The target is MsrA, a peptide methionine sulfoxide reductase from Alphaproteobacteria, which repairs oxidized methionine in proteins.

Target sequence, possibly one domain of the protein: MKYLLIILLLNAPQADVVKANKKLDYAILAGGCFWCVEADFEKLNGVKEAISGYTGGDMNYPTYRNHGKHIEAVKVYFDPKVISYTEILNNYWYNIDPTDSGGQFCDRGNSYKAAIFANNDQLTTARISKEYISKNKPFKSPITVPILKSKKFWVAEEYHQDYYKKNPIRYNYYRKGCRRDAVLRRLWK

Starting 63-residue minibinder: PPFDFDGYDDEGQSPEEALEFIRMFAALLRKAKDPEDREFFRRWVQFEIRQYGRALARRARAQ

Modelled complex:
Amino acid sequence: MKYLLIILLLNAPQADVVKANKKLDYAILAGGCFWCVEADFEKLNGVKEAISGYTGGDMNYPTYRNHGKHIEAVKVYFDPKVISYTEILNNYWYNIDPTDSGGQFCDRGNSYKAAIFANNDQLTTARISKEYISKNKPFKSPITVPILKSKKFWVAEEYHQDYYKKNPIRYNYYRKGCRRDAVLRRLWK
Amino acid sequence: PPFDFDGYDDEGQSPEEALEFIRMFAALLRKAKDPEDREFFRRWVQFEIRQYGRALARRARAQ
């Protein structure tokens, strides 16, 4: 009698817990160099993983050196019980220059433009988030970041994944030299 | 990223701040032994010299 109850509890709860833990939400966000965007999101409580990639264009099998009109972006997987999509977007705004339509920081051109790639369930929330930050920003320049309908996300080469962990010296000097944090402090303060 | 910095201008940066970046990357270049690291830091020194020139030009225009 005791052993039957233990077996049933171990089998049933374990299966449900495993399935529930695989139901992460995700956001697809472009904020310039995906090394920096990945690093910024992987610090957040409730973010399980951030994957660097290419999206927004039409080229199949894009690469770092050849991705057509694709934009560098990060697919952020998060636990919606810990952090909401609205909270993800709030962190996004403070980690980019949303007034820059030509790139982000030292990185110029189409590959480094900021954008929110939203699916149908995310569009309304993304628009509300953009309206809120537009009204509450400490600067006069308009928010130029578009909200785009999401497209296929292509995972970038393994070399680019977790670059801030794999190459901390080059990463940190790149981030510093690109003025990312210095510009953000001036902009958002 | 292709590291194309030619269009970049940090409009909020002073010439003094740009000089600090030149000093930092020049010191890193002097210490670096690996050829790829040396090339990485050399490219940054060149970039920082351009940022210094742009900061000086902005100061001159503001006067």

The target's site combined loops bearing C33, Y64, F105 to R108 and Y112 with a helical stretch from R170 to C178, followed by R179 and R186. The binder faced it with an N-terminal loop and two helices. All structures and binding effects described here were inferred by computation, and none was observed experimentally. Each variant was compared with the current lead, initially the starting design.

P2→K replaced a binder loop proline that rested against target Y112. The predicted effect was neutral. Lysine kept that contact and added hydrogen bonds to target Y64, S111 and Y112, perhaps too exposed to water to give a net gain.

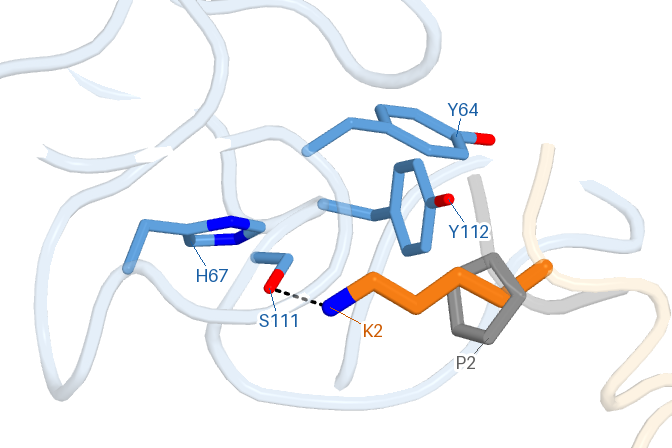
P2→K near target Y64, S111 and Y112, with the old side chain gray, the new one orange and target residues blue. The close-ups each come from a single predicted structure, whose polar contacts are dashed; a bond that most other predictions lack is treated as absent in the text.

P1→K changed the binder's first residue, which lay against target C33, W35 and Y64 and made a backbone hydrogen bond to Y64. This variant was inferior by the score. Lysine kept only the packing on Y64, suggesting that a flexible, charged chain suited this largely aromatic patch less than a ring did.

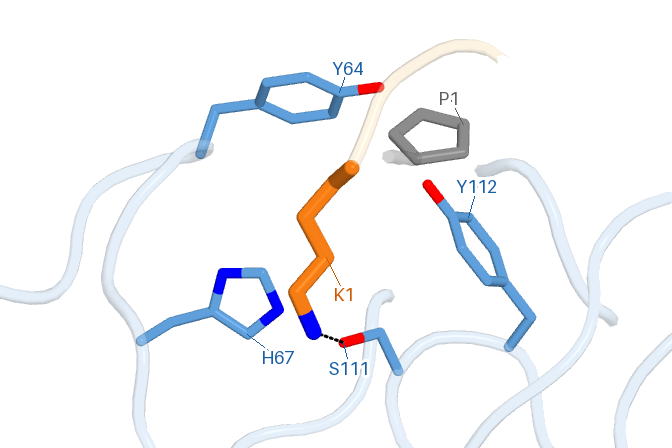
P1→K near target Y64, H67 and Y112, with the old binder overlaid on the new pose.

P2→E put an acid in place of the proline beside target Y112. It was expected neither to help nor to hurt. Glutamate only grazed target Y64 and Y112, and binder P1 lost its hydrogen bond to Y64. Position 2 apparently accepted either charge.

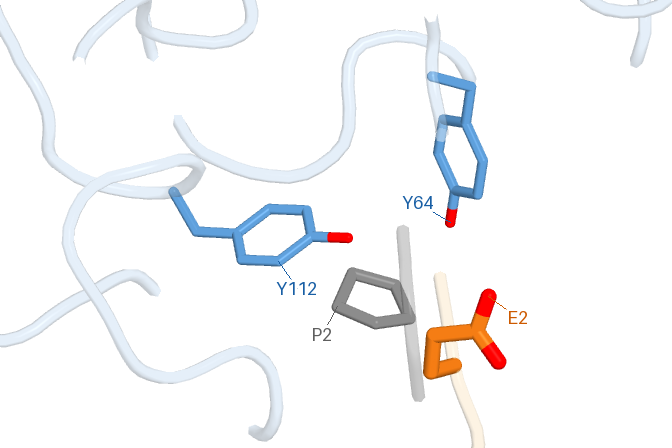
P2→E beside target Y64 and Y112.

E36→M removed a salt bridge between the binder's second helix and target R170. The score was essentially unchanged. Methionine hardly reached R170, but binder D34 and D37 still paired with it, probably making a third acid dispensable.

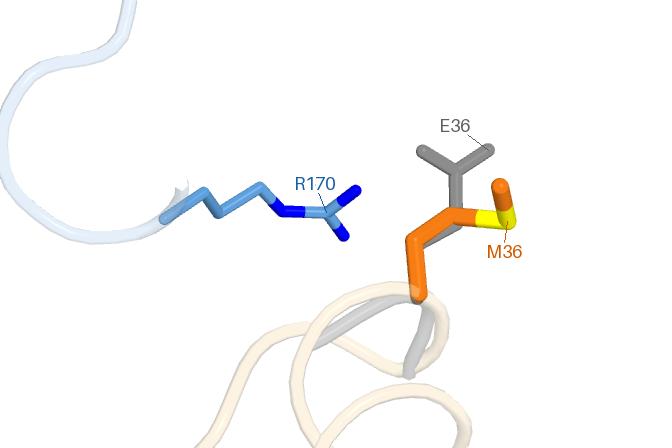
E36→M beside target R170.

F25→N altered a residue of the binder's first helix that sat on target Y173 and G177. The predicted effect was strongly negative, and the complex could not be modelled reliably. Glycine leaves room on a helix surface for a broad ring, which a small polar amide probably could not replace.

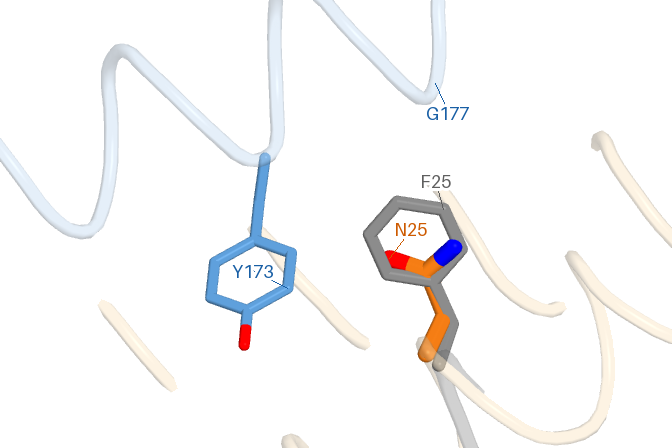
F25→N with target Y173 and G177.

D37→Q/Q51→W changed two residues in the binder's second helix: D37 formed a salt bridge with target R170, and Q51 brushed target R179. The pair was expected to hurt considerably. W51 lay against R179, but Q37 only skimmed target I169, and binder D34 also lost its bridge to R170. Weaker charge pairing was a plausible cause, though neither substitution was tested alone.

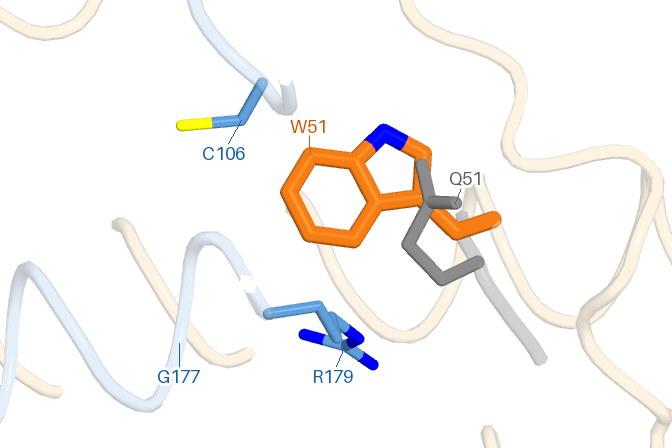
Q51→W near target C106, G177 and R179.

Y8→I replaced a binder loop tyrosine nestled against target F105, C106 and R108. The variant was far inferior by the score and gave no dependable binding pose. Isoleucine is hydrophobic but short and branched, so the site may have needed tyrosine's reach and flat face.

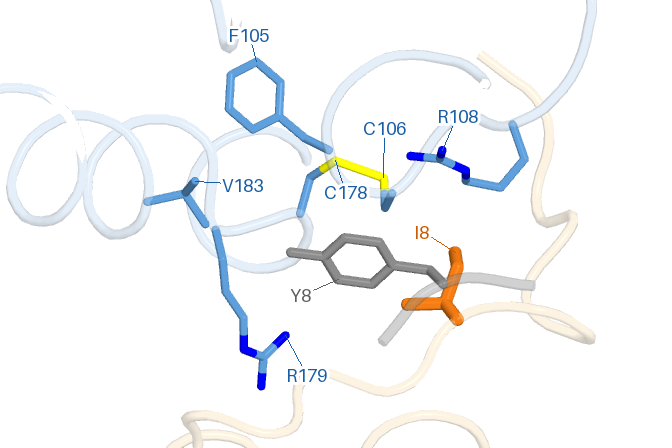
Y8→I near target F105, C106 and R108.

F40→W enlarged a ring in the binder's second helix that contacted target R170 and Y174. The predicted effect was negligible. Tryptophan kept only the R170 contact. Binder D34 lost its bridge to R170 while D10 gained one to target R179, so gains and losses may have cancelled.

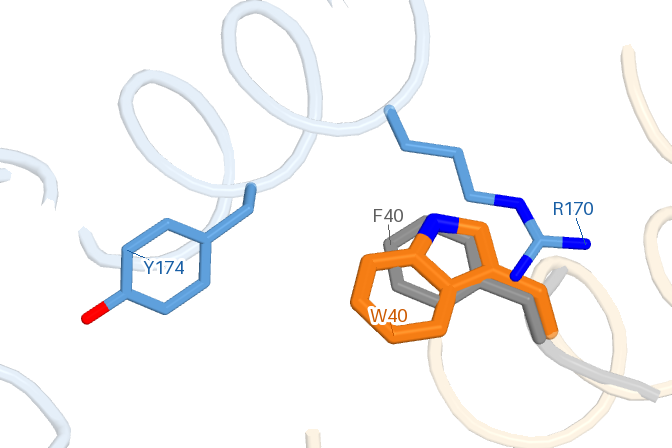
F40→W with target R170 and Y174.

L28→I/E36→I changed the binder leucine resting on target Y173 and the glutamate paired with target R170. By the score, this variant was level with the current lead. I28 still met Y173, as might be expected of a similar hydrophobe, while I36 scarcely contacted R170. Binder P1 again lost its hydrogen bond to target Y64 without evident cost.

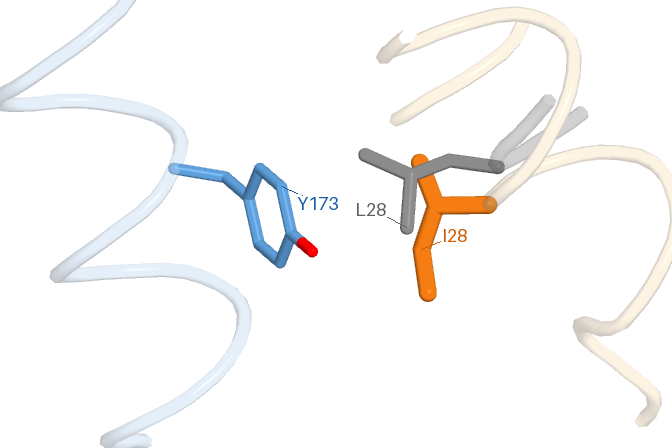
L28→I beside target Y173.

Y8→E introduced an acid where the binder's tyrosine met target F105, C106 and R108. It was expected to hurt badly, and no trustworthy pose emerged. The nearby arginine evidently did not compensate. As with isoleucine, loss of the aromatic ring was the likeliest explanation.

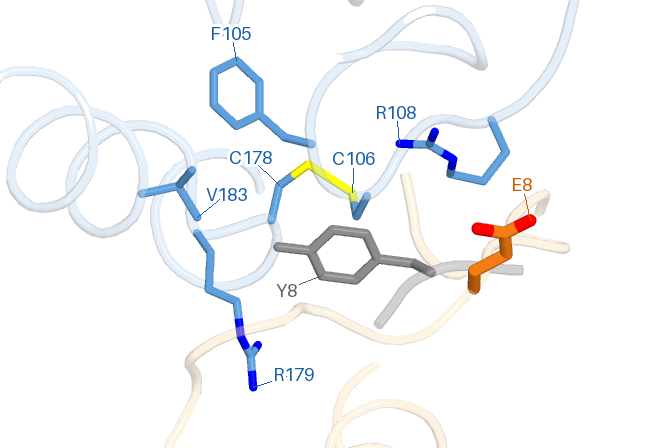
Y8→E near target F105, C106 and R108, with the variant overlaid on the earlier design's pose.

P1→Y exchanged the binder proline touching target C33, W35 and Y64 for an aromatic residue. The predicted effect was about nil. Tyrosine packed only on W35. Since lysine had lost that contact, covering W35 may have mattered more than proline itself.

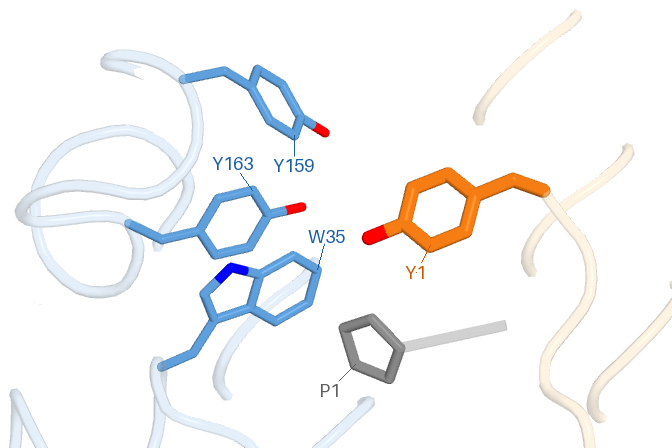
P1→Y near target W35, Y159 and Y163, with the old binder overlaid on the new pose.

D4→N/F21→D changed a binder loop aspartate at the fringe of target C106 and R108, and a first-helix phenylalanine lying across target K176, G177 and R179. The variant was superior by the score and became the current lead. N4 remained peripheral, while D21 formed a salt bridge with K176. Target R179 gained a bridge to binder D10, lost one to E48, and now packed against Q13 instead of hydrogen bonding to it. An acid plausibly suited this basic patch, but the two substitutions' contributions could not be separated.

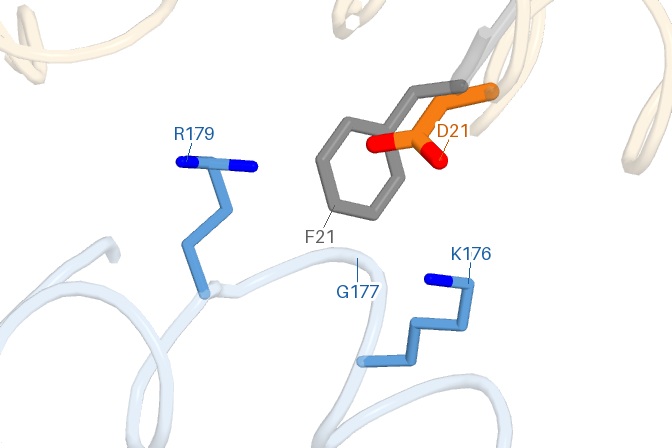
F21→D with target K176, G177 and R179.

W44→F shrank a ring in the binder's second helix that covered target Y174, G177 and C178. This was expected to help, and the current lead took on the substitution. Phenylalanine kept Y174 and G177 but gave up C178. Binder P1 moved from target W35 and Y174 to H67 and S111, and its backbone hydrogen bonded to Y112, which binder P2 no longer packed against. The smaller ring may have let the N-terminal loop settle differently.

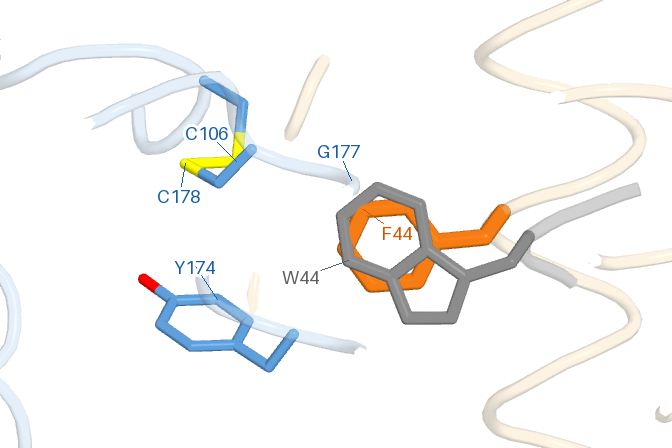
W44→F near target Y174, G177 and C178.

D37→Q/F47→N replaced the binder acid paired with target R170 and a second-helix phenylalanine resting on target C106. The predicted effect was sharply negative. Q37 made no lasting contact, N47 only grazed target G177, and binder P1 lost its new contacts. Added hydrogen bonds from binder N4 and Y8 to the target backbone did not compensate. Both variants containing Q37 fared poorly, but the lost ring could also have been responsible here.

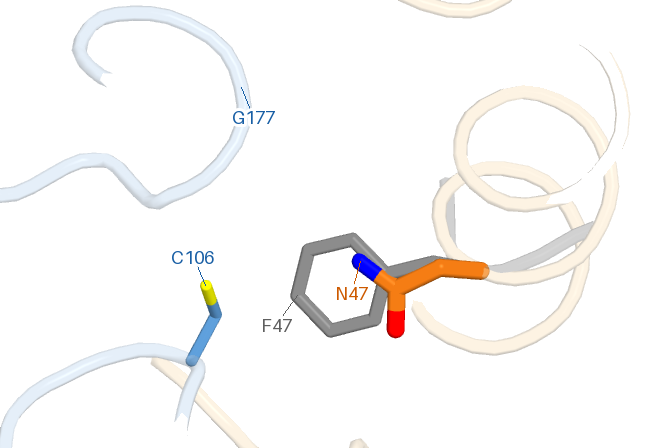
F47→N with target C106 and G177.

Y8→I/D10→E changed the binder tyrosine on target F105, C106 and R108, and the aspartate bridging target R179 and R186. By the score it was much inferior, with no reliable pose. Y8→I alone had done similar damage to the starting design, so little could be inferred about the longer acid.

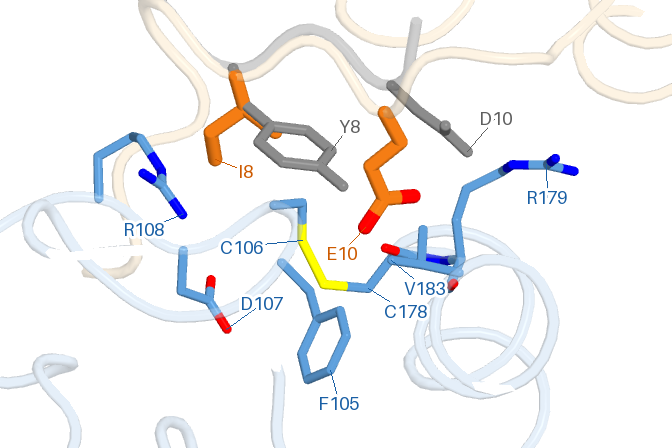
Y8→I/D10→E near target F105, C106, R108 and R179, with the variant overlaid on the earlier design's pose.

F3→R/E36→L replaced a binder loop phenylalanine surrounded by target C33, W35, D107, Y112 and Y174, and the glutamate that now engaged both target R170 and Y159. The pair was expected to hurt. R3 contacted only target Y64 and Y112, hydrogen bonding to the latter, and L36 hardly met R170. Vacating the aromatic pocket seemed the likelier cause, since position 36 had tolerated hydrophobes before, although its hydrogen bond to Y159 may also have counted.

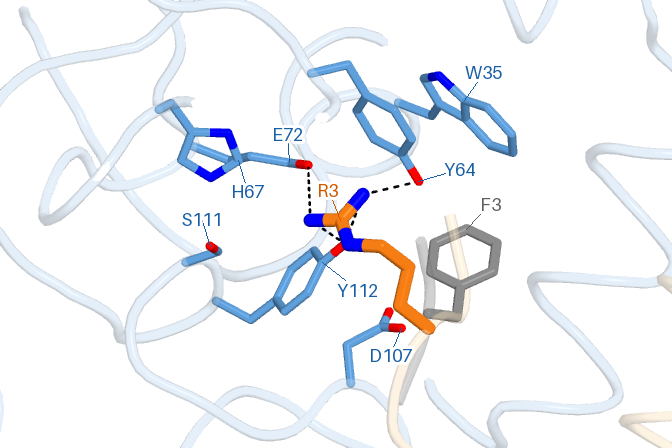
F3→R near target W35, Y64, D107 and Y112.

The best design overall carried D4→N/F21→D/W44→F. It was far superior to the start by the score, and its interface was predicted with confidence.

Final sequence: PPFNFDGYDDEGQSPEEALEDIRMFAALLRKAKDPEDREFFRRFVQFEIRQYGRALARRARAQ

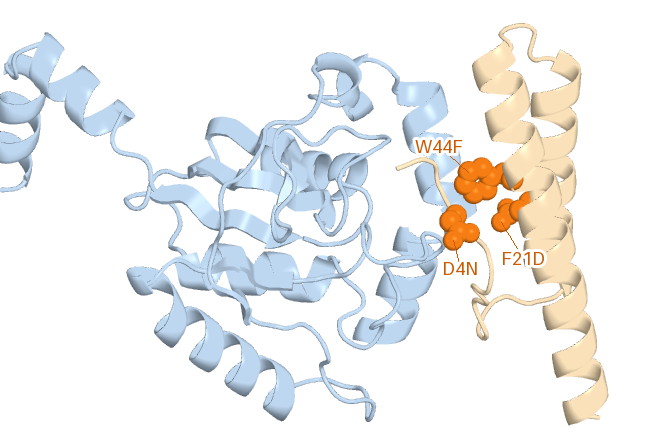
The final complex, with the target pale blue, the binder pale orange and side chains that differ from the start as orange spheres.

The predictions favored aromatic binder residues at the center of the interface, most clearly Y8 against target F105, C106 and R108, and F25 over target Y173 and G177. Phenylalanine was preferred to tryptophan at binder position 44, beside target Y174. Binder F3 near target W35 and F47 on target C106 also looked worth keeping, though both were changed only in pairs.

Around those rings, the favored design met the target's basic residues with acids: D10 at R179 and R186, D21 at K176, and D34 and D37 at R170. Binder positions 2 and 36 tolerated varied chemistry in the starting design, while 28 and 40 accepted similar hydrophobes. The predictions argued against isoleucine or glutamate at 8, asparagine at 25 and lysine at 1, and more tentatively against neutralizing D37.